The target is an oxidoreductase FAD/NAD(P)-binding domain-containing protein.

Here is its sequence: MWAEGPYGALTAQRRSRGKVLLVAGGVGITPMRALFETLPGASGDITLLYRANTTQDLALWGELAKIAEERGARLMYAVNSPDGERPDISAESLQRKIPDVDRHDVFMCGPPGFAQSVYEALRGAGVPARRIHHESFEM

And here is our starting binder, a nanobody numbered sequentially along its chain: EVQLVESGGGLVQPGGSLTLSCAASGFTVSIAIMAWYRQAPGKKRELVAFILPDGSTRYMDSVKGRFTISRDNAKNSVYLQMNSLRAEDTAVYYCAANRQDVGRFSWGQGTLVTVSS

Computed backbone of the complex, before any changes:
């Protein structure tokens, strides 16, 4: 199941009280794109951060951009520098780039090393562990 | 601080051509995903074309082969060459920028293109 438990009552109640951050890496964009389109939220409530090695690797960009425009959602990407340096995903960087990041419910999906690094950064940025949901996409 | 200024819109006959320009300031176009959108009367704003930092381009199906997005880094500008124009291409055309780590698109004011005889 792409979302934990029933989307209805429990998710809607939690959604009415906070913002959502979706974090995607690699093939993790597929389940995160589904949530980006379907999660309840008003304009400005939903942010997607899409990590890829290069902008050419930003799969579904056209579709994501359409969803963002239609919903008033924030669409962010982070790619390696031309020299191959990874983007800064430290706690300090996330706090700077995502206002009130510590008040978000976070859903993330991506390669294990990336997922662990983002998890640690979010914890360092003040996001409680109970608000961080690692989405596993099993075939 | 960030500004996108479109120009080049106007009235053109079916089958005609028009070049739209988007001059950017406050950021460098070559490191952003630059796009053209359009909004026809009574319709939602729709993505027309985009160009990635590496120069790769993508187009909506209805404009493929007729429209070309391009970028001039020295002028910090993006262009949309529109050929074989049709009445259904009538719209306000907007330049848009999505910069790394910025969750908000930057938009221009729009330029009107009218295709009619």
């Amino acid at each position: 199941m792409w979302a934990e438990g029933p989307y209805g009552a429990l998710t809607a109640q939690r959604r009415s009280r906070g913002k959502v951050l979706l974090v995607a890496g690699g093939v993790g964009i597929t389940p995160m794109r589904a949530l980006f389109e379907t999660l309840p939220g008003a304009s400005g409530d939903i942010t997607l951060l899409y990590r890829a090695n290069t902008t050419q690797d930003l799969a579904l960009w056209g579709e994501l951009a359409k969803i963002a425009e239609e919903r008033g959602a924030r669409l962010m990407y982070a790619v390696n520098s031309p020299d191959g340096e990874r983007p800064d995903i430290s706690a300090e960087s996330l706090q700077r780039k995502i206002p009130d990041v510590d008040r978000h419910d976070v859903f993330m999906c991506g390669p294990p090393g990336f997922a662990q690094s983002v998890y640690e950064a979010l914890r360092g940025a003040g996001v409680p562990a109970r608000r961080i949901h690692h989405e596993s996409f099993e075939m | 601080e960030v500004q996108l200024v479109e120009s080049g819109g106007g009235l053109v006959q079916p089958g005609g051509s028009l070049t739209l320009s988007c001059a950017a300031s406050g950021f460098t176009v070559s490191i952003a995903i630059m796009a053209w959108y359009r909004q026809a009367p009574g319709k939602k704003r729709e993505l027309v074309a985009f160009i990635l930092p590496d120069g790769s381009t993508r187009y909506m199906d209805s404009v493929k082969g007729r429209f070309t997005i391009s970028r001039d880094n020295a002028k910090n500008s993006v262009y949309l060459q529109m050929n074989s124009l049709r009445a259904e291409d009538t719209a306000v055309y907007y330049c848009a920028a999505n910069r790394q780590d910025v969750g908000r698109f930057s938009w221009g004011q729009g330029t009107l293109v009218t295709v009619s005889s």

Every structure and every effect on binding that follows comes from a model's predictions, and none is measured.

The first trial changes the binder's proline 53 to leucine, asparagine 98 to histidine and aspartate 101 to glycine, which is predicted to improve binding. In the CDR2 loop, Leu53 adds a backbone hydrogen bond to target Thr55. In CDR3, His98 stays against target Trp61 but loses a bond to Leu75, while Gly101 trades a salt bridge with target Lys97 for a backbone bond with Tyr77. Flexible glycine may help the loop pair with that strand, though no replacement is tested alone. This becomes the working design.

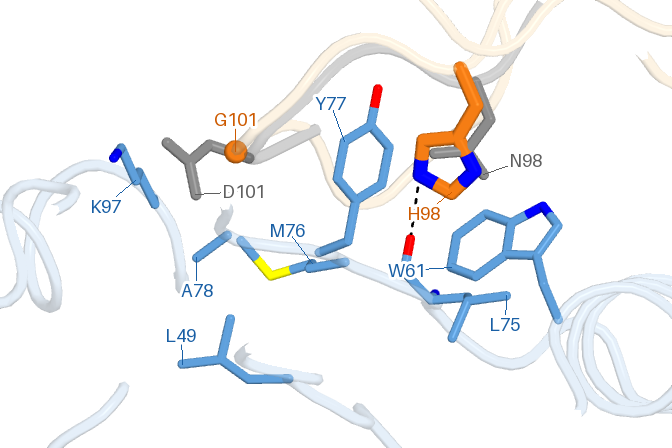
Asparagine 98 to histidine and aspartate 101 to glycine, old side chains gray and new orange, with target Trp61, Tyr77 and Lys97 in blue. These views use one predicted model apiece and draw its polar contacts as dashes; the text goes by what most predictions agree on, which may be fewer bonds.

In trial two, binding after isoleucine 33 to valine, leucine 53 to threonine and aspartate 54 to asparagine is predicted to be far weaker. Ile33, in CDR1, rests against target Thr55, Trp61 and Tyr77. The smaller Val33 and Thr53 find no lasting partner, and the binder shifts, bringing Asn54 to target Val79, Asn80 and Ser81. We keep the working design, as we do whenever a trial fails to beat it.

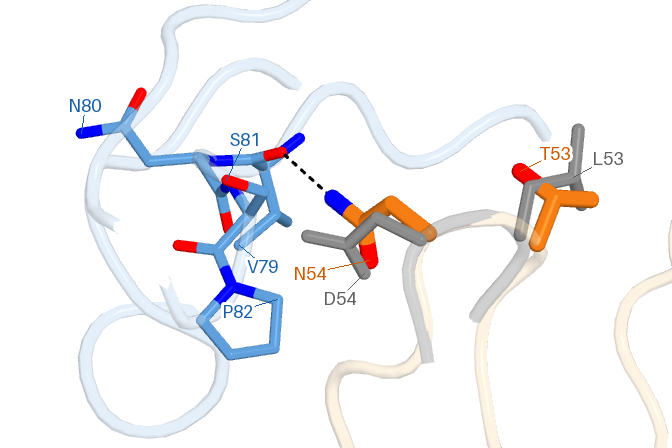
Aspartate 54 to asparagine and leucine 53 to threonine near target Val79, Asn80 and Ser81, with the old binder overlaid on the new pose.

According to the model, trial three's leucine 52 to threonine, glycine 101 to glutamine and glycine 103 to phenylalanine greatly decrease binding. Thr52 still meets target Thr55, Gln101 reaches target Lys97, and Phe103 lies against target Arg74 and Met76. But position 103 loses its backbone bond to target Leu75, and Asp54 its bond to target Gln56. The added bulk may cost more than it earns.

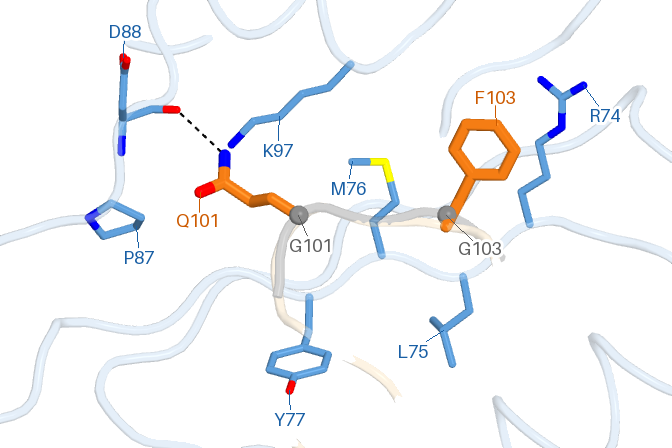
Glycine 101 to glutamine and glycine 103 to phenylalanine, with target Arg74, Leu75 and Lys97.

Once trial four introduces phenylalanine 50 to isoleucine, aspartate 54 to alanine and arginine 99 to phenylalanine, the nanobody becomes a much weaker binder in the model. It cannot be placed reliably, so we know only what is removed: a ring against target Trp61 and Gly62, and a hydrogen-bonding partner for target Gln56.

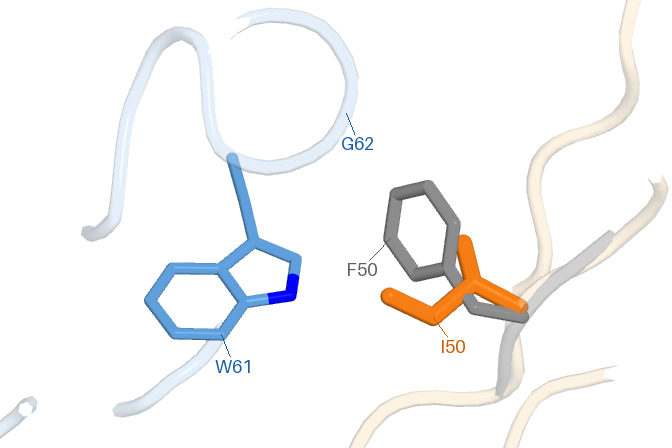
Phenylalanine 50 to isoleucine, overlaid on the earlier pose beside target Trp61 and Gly62.

Given arginine 99 to lysine, glutamine 100 to tyrosine and glycine 101 to isoleucine, the fifth variant is expected to fall far short of the working design. No convincing complex emerges. Gln100 and Gly101 both bond through their backbones to target Tyr77, and branched isoleucine may resist the shape this requires.

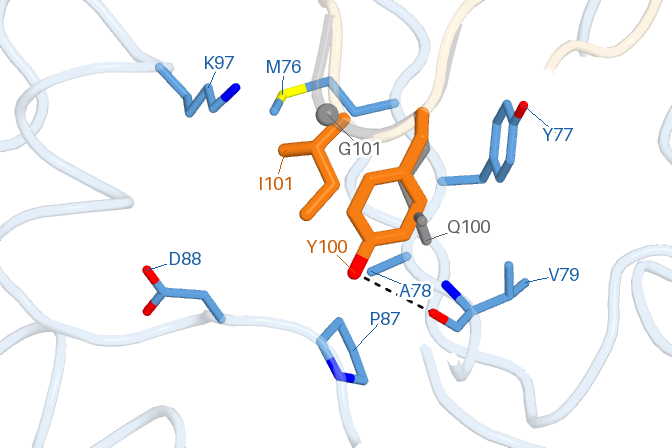
Glutamine 100 to tyrosine and glycine 101 to isoleucine, with target Tyr77, Ala78 and Val79.

For trial six, with leucine 52 to alanine, histidine 98 to glutamine and glutamine 100 to leucine, predicted binding strength shrinks sharply. The pose is uncertain, but we have removed a ring beside target Trp61 and an amide that bonds to target Val79, and either could matter.

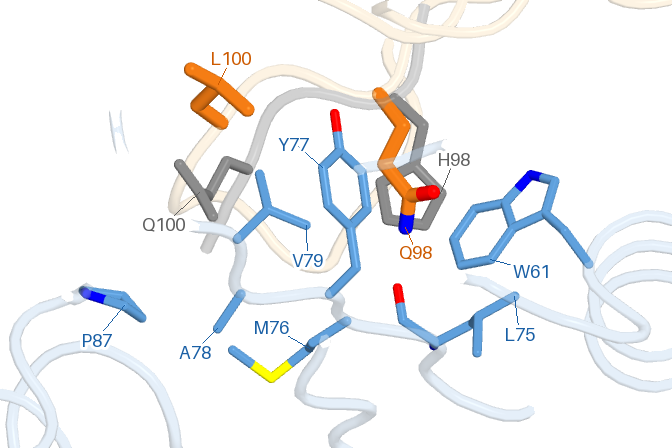
Glutamine 100 to leucine and histidine 98 to glutamine, overlaid on the earlier pose near target Trp61, Tyr77 and Val79.

Trial seven, arginine 58 to lysine and arginine 99 to leucine, has essentially no predicted effect on binding. Before and after, position 58 has no stable partner and position 99 only grazes target Tyr77, which probably explains their tolerance. Neither replacement is kept.

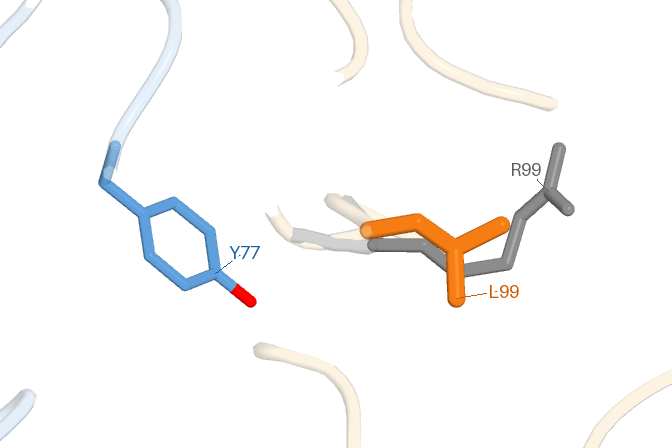
Arginine 99 to leucine, beside target Tyr77.

In trial eight, modelled binding after isoleucine 33 to tyrosine, aspartate 54 to asparagine and arginine 99 to valine is far weaker. There is no dependable pose to inspect. Tyrosine may be too large for the space Ile33 fills among target Thr55, Trp61 and Tyr77, although the charge at position 54 also disappears.

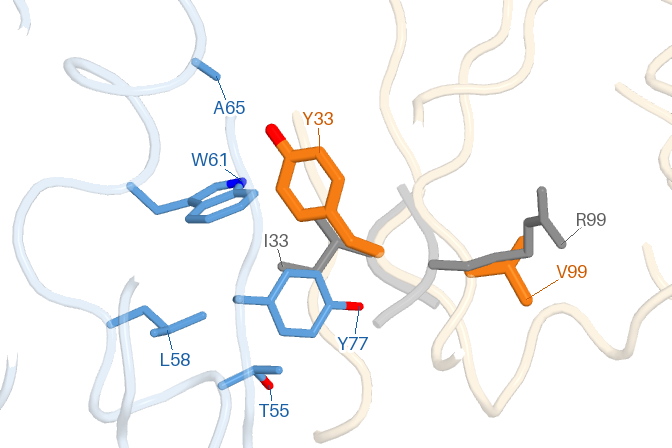
Isoleucine 33 to tyrosine and arginine 99 to valine, overlaid on the earlier pose near target Thr55, Trp61 and Tyr77.

According to the model, trial nine's alanine 32 to tyrosine and phenylalanine 50 to threonine decrease binding. Position 32 stays at the margin, while Thr50 loses the packing against target Trp61 and Gly62. New hydrogen bonds from binder Arg58 to the target backbone apparently cannot make up for the ring.

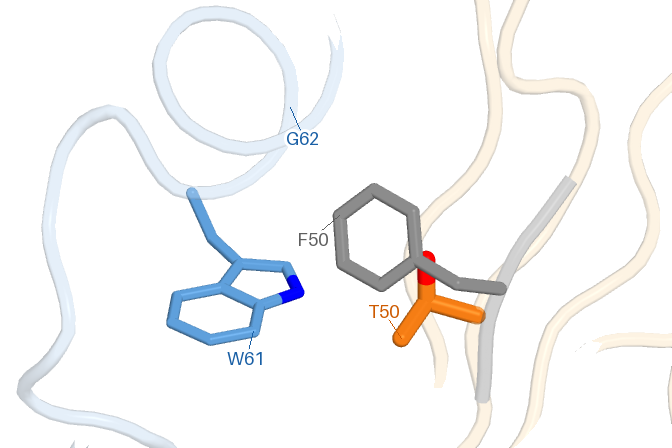
Phenylalanine 50 to threonine, with target Trp61 and Gly62.

Given glutamine 100 to alanine and glycine 101 to arginine, the tenth variant is expected to bind far less well than the working design. Its placement is unresolved. Alanine probably cannot cover target Tyr77, Ala78 and Val79 as glutamine does, and a large residue again replaces Gly101.

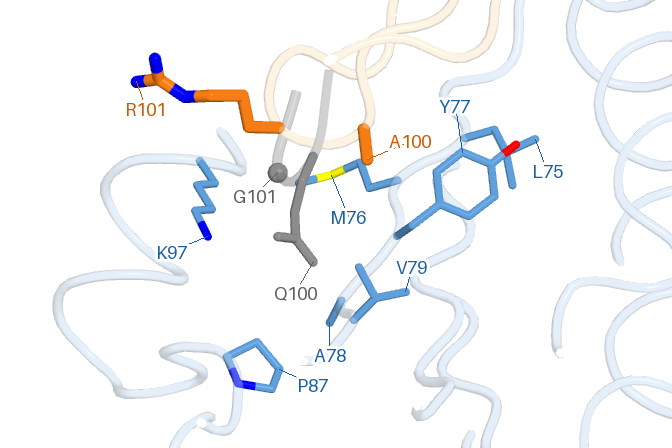
Glutamine 100 to alanine and glycine 101 to arginine, with target Tyr77, Val79 and Lys97.

Once trial eleven introduces histidine 98 to glutamine and valine 102 to glycine, we have a much weaker predicted binder. The nanobody sits differently, with neither new residue holding the target. Val102 only brushes the target to begin with, so I suspect the loss of His98 against target Trp61, though an extra glycine could also loosen the loop.

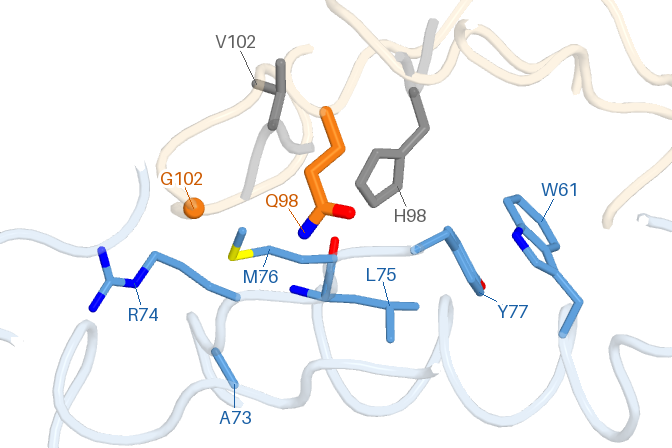
Histidine 98 to glutamine and valine 102 to glycine, with target Trp61, Leu75 and Tyr77.

For trial twelve, with aspartate 54 to glutamate and glutamine 100 to tyrosine, predicted binding strength grows. Where Asp54 reaches only target Gln56, the longer Glu54 lies along Thr54, Thr55 and Gln56, hydrogen bonding to the latter two. Binder Ser56 also gains a bond to target Gln56. Tyr100 preserves glutamine's contacts, but Gly101 loses its bond to target Tyr77, so the gain plausibly comes from CDR2. Both replacements enter the working design.

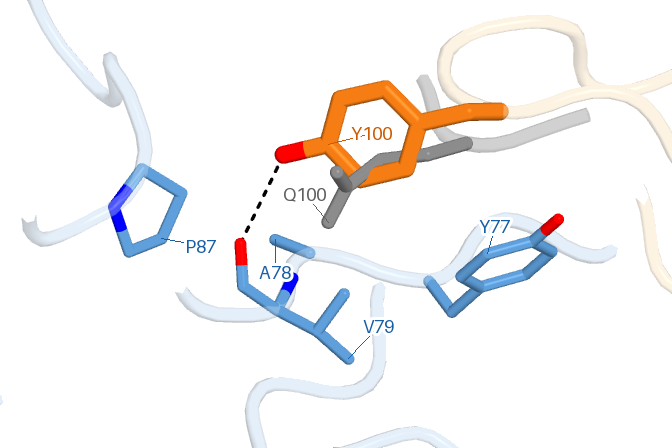
Glutamine 100 to tyrosine, with target Tyr77, Ala78 and Val79.

Trial thirteen, tyrosine 100 to glutamine and phenylalanine 105 to leucine, improves computed binding. The restored Gln100 makes the same contacts, and Gly101 regains its backbone bond to target Tyr77. Leu105 gives up packing against target Ala65. Better backbone pairing may outweigh that loss, but we cannot separate the replacements. Both are carried forward.

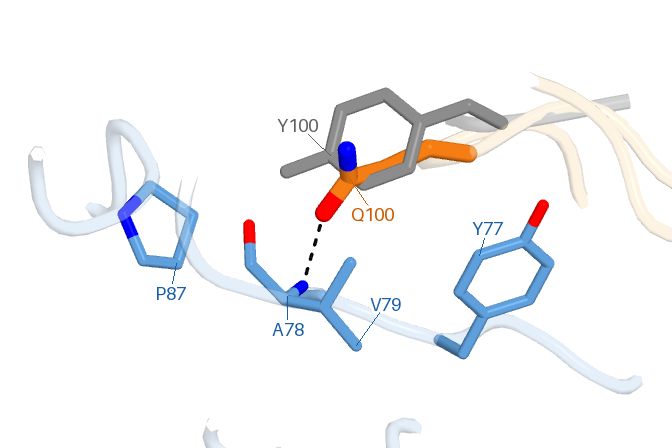
Tyrosine 100 to glutamine, with target Tyr77, Ala78 and Val79.

In trial fourteen, binding after isoleucine 33 to valine and serine 56 to arginine is predicted to be weaker. Val33 keeps the same neighbours but loses a backbone bond that Ile33 now makes to target Tyr77. Arg56 touches target Gln56 without serine's hydrogen bond. Either loss could be responsible.

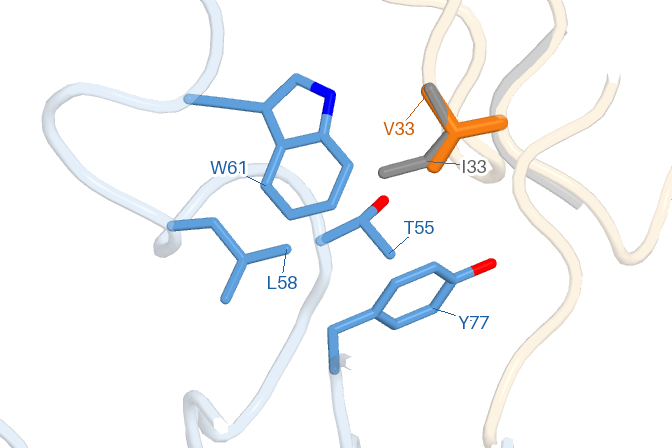
Isoleucine 33 to valine, with target Thr55, Trp61 and Tyr77.

According to the model, trial fifteen's phenylalanine 50 to methionine, leucine 52 to valine and serine 56 to aspartate greatly decrease binding. Val52 and Asp56 keep their partners, but Met50 no longer covers target Gly62. Farther away, Ile33 loses its bond to target Tyr77, and framework Tyr37 leaves target Glu69, suggesting that the disturbance spreads across the interface.

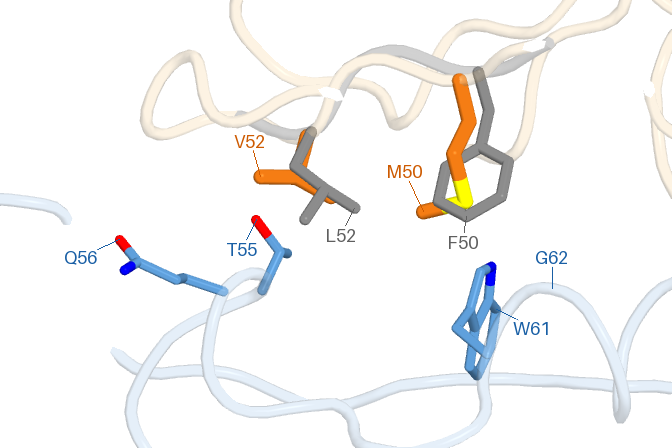
Leucine 52 to valine and phenylalanine 50 to methionine, with target Thr55, Gln56, Trp61 and Gly62.

Given isoleucine 31 to threonine, arginine 99 to glutamate and glutamine 100 to arginine, the sixteenth variant is expected to roughly equal the working design. Positions 31 and 99 remain peripheral. Arg100 holds target Tyr77 but releases Ala78 and Val79, and Gly103 loses its bond to target Leu75. The contacts don't explain why this costs so little. The working design stands.

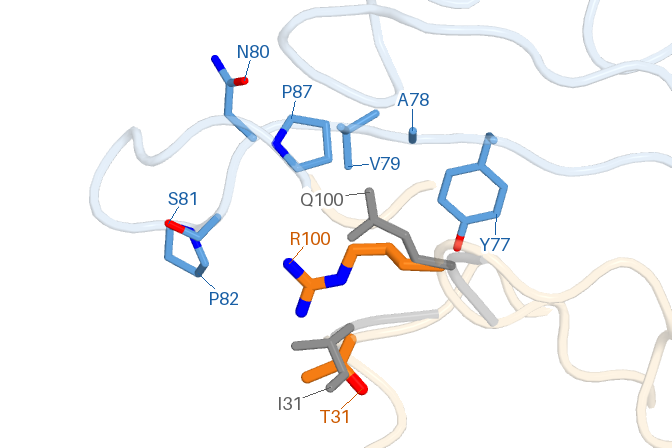
Glutamine 100 to arginine and isoleucine 31 to threonine, with target Tyr77, Ala78 and Val79.

Once trial seventeen introduces isoleucine 33 to methionine, phenylalanine 50 to tyrosine and arginine 104 to aspartate, the nanobody is predicted to bind far more weakly. Asp104 turns a like-charge encounter with target Arg74 into a salt bridge, and Tyr50 keeps the ring's packing. But Met33 leaves target Thr55 and Tyr77, and target Leu75 loses its bonds to Gly103 and to His98, which has regained that contact in the working design. Matching charges apparently cannot rescue a poorer fit.

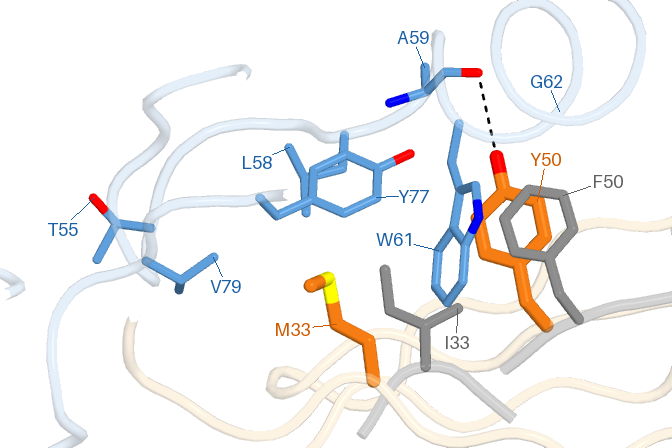
Isoleucine 33 to methionine and phenylalanine 50 to tyrosine, with target Leu58, Ala59, Trp61 and Tyr77.

For trial eighteen, with glutamine 100 to phenylalanine and glycine 103 to alanine, computed binding strength shrinks sharply. Phe100 packs as glutamine does but cannot hydrogen bond to target Val79. Ala103 touches target Arg74 and Met76, while the backbone bonds from positions 101 and 103 disappear. Even a methyl group at 103 may upset the pairing.

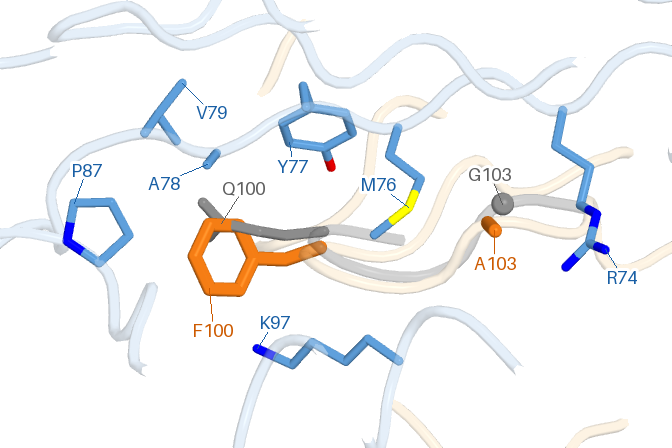
Glutamine 100 to phenylalanine and glycine 103 to alanine, with target Arg74, Met76, Tyr77 and Val79.

So the best design comes from trial thirteen, carrying Leu53, Glu54, His98, Gly101 and Leu105. Its interface is confidently modelled, and its predicted binding is far better than at the start.

Here is its sequence: EVQLVESGGGLVQPGGSLTLSCAASGFTVSIAIMAWYRQAPGKKRELVAFILLEGSTRYMDSVKGRFTISRDNAKNSVYLQMNSLRAEDTAVYYCAAHRQGVGRLSWGQGTLVTVSS

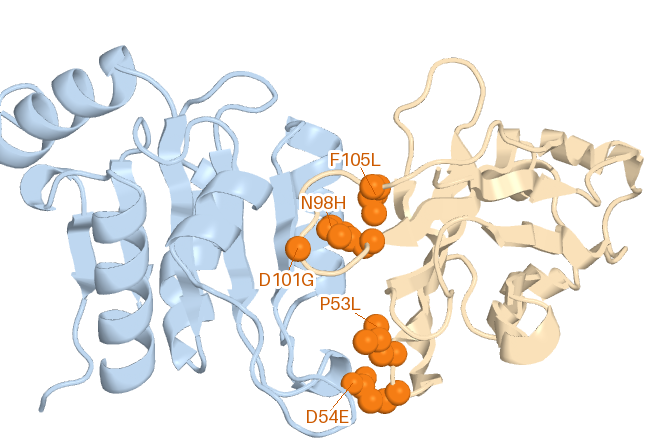
The whole final complex, target pale blue and binder pale orange, with side chains that differ from the start as orange spheres.

What does this target want? The predictions favor close packing around its Trp61, supplied by the binder's branched Ile33 and the rings of Phe50 and His98. They favor a CDR3 that follows the target backbone from Leu75 to Val79, with glycines at 101 and 103 and a long side chain capable of hydrogen bonding at 100. In CDR2, they favor leucines at 52 and 53 against target Thr55, with Glu54 and Ser56 bonding around target Gln56. Framework Tyr37, Arg45 and Trp107 meet target Glu69, though no trial tests them.

Binder positions 31, 58 and 99 look tolerant, and 105 needs no ring. Because the replacements come in groups, the cautions are inferences: the predictions argue against resizing Ile33, removing the rings at 50 and 98, neutralizing position 54, or giving side chains to Gly101 and Gly103.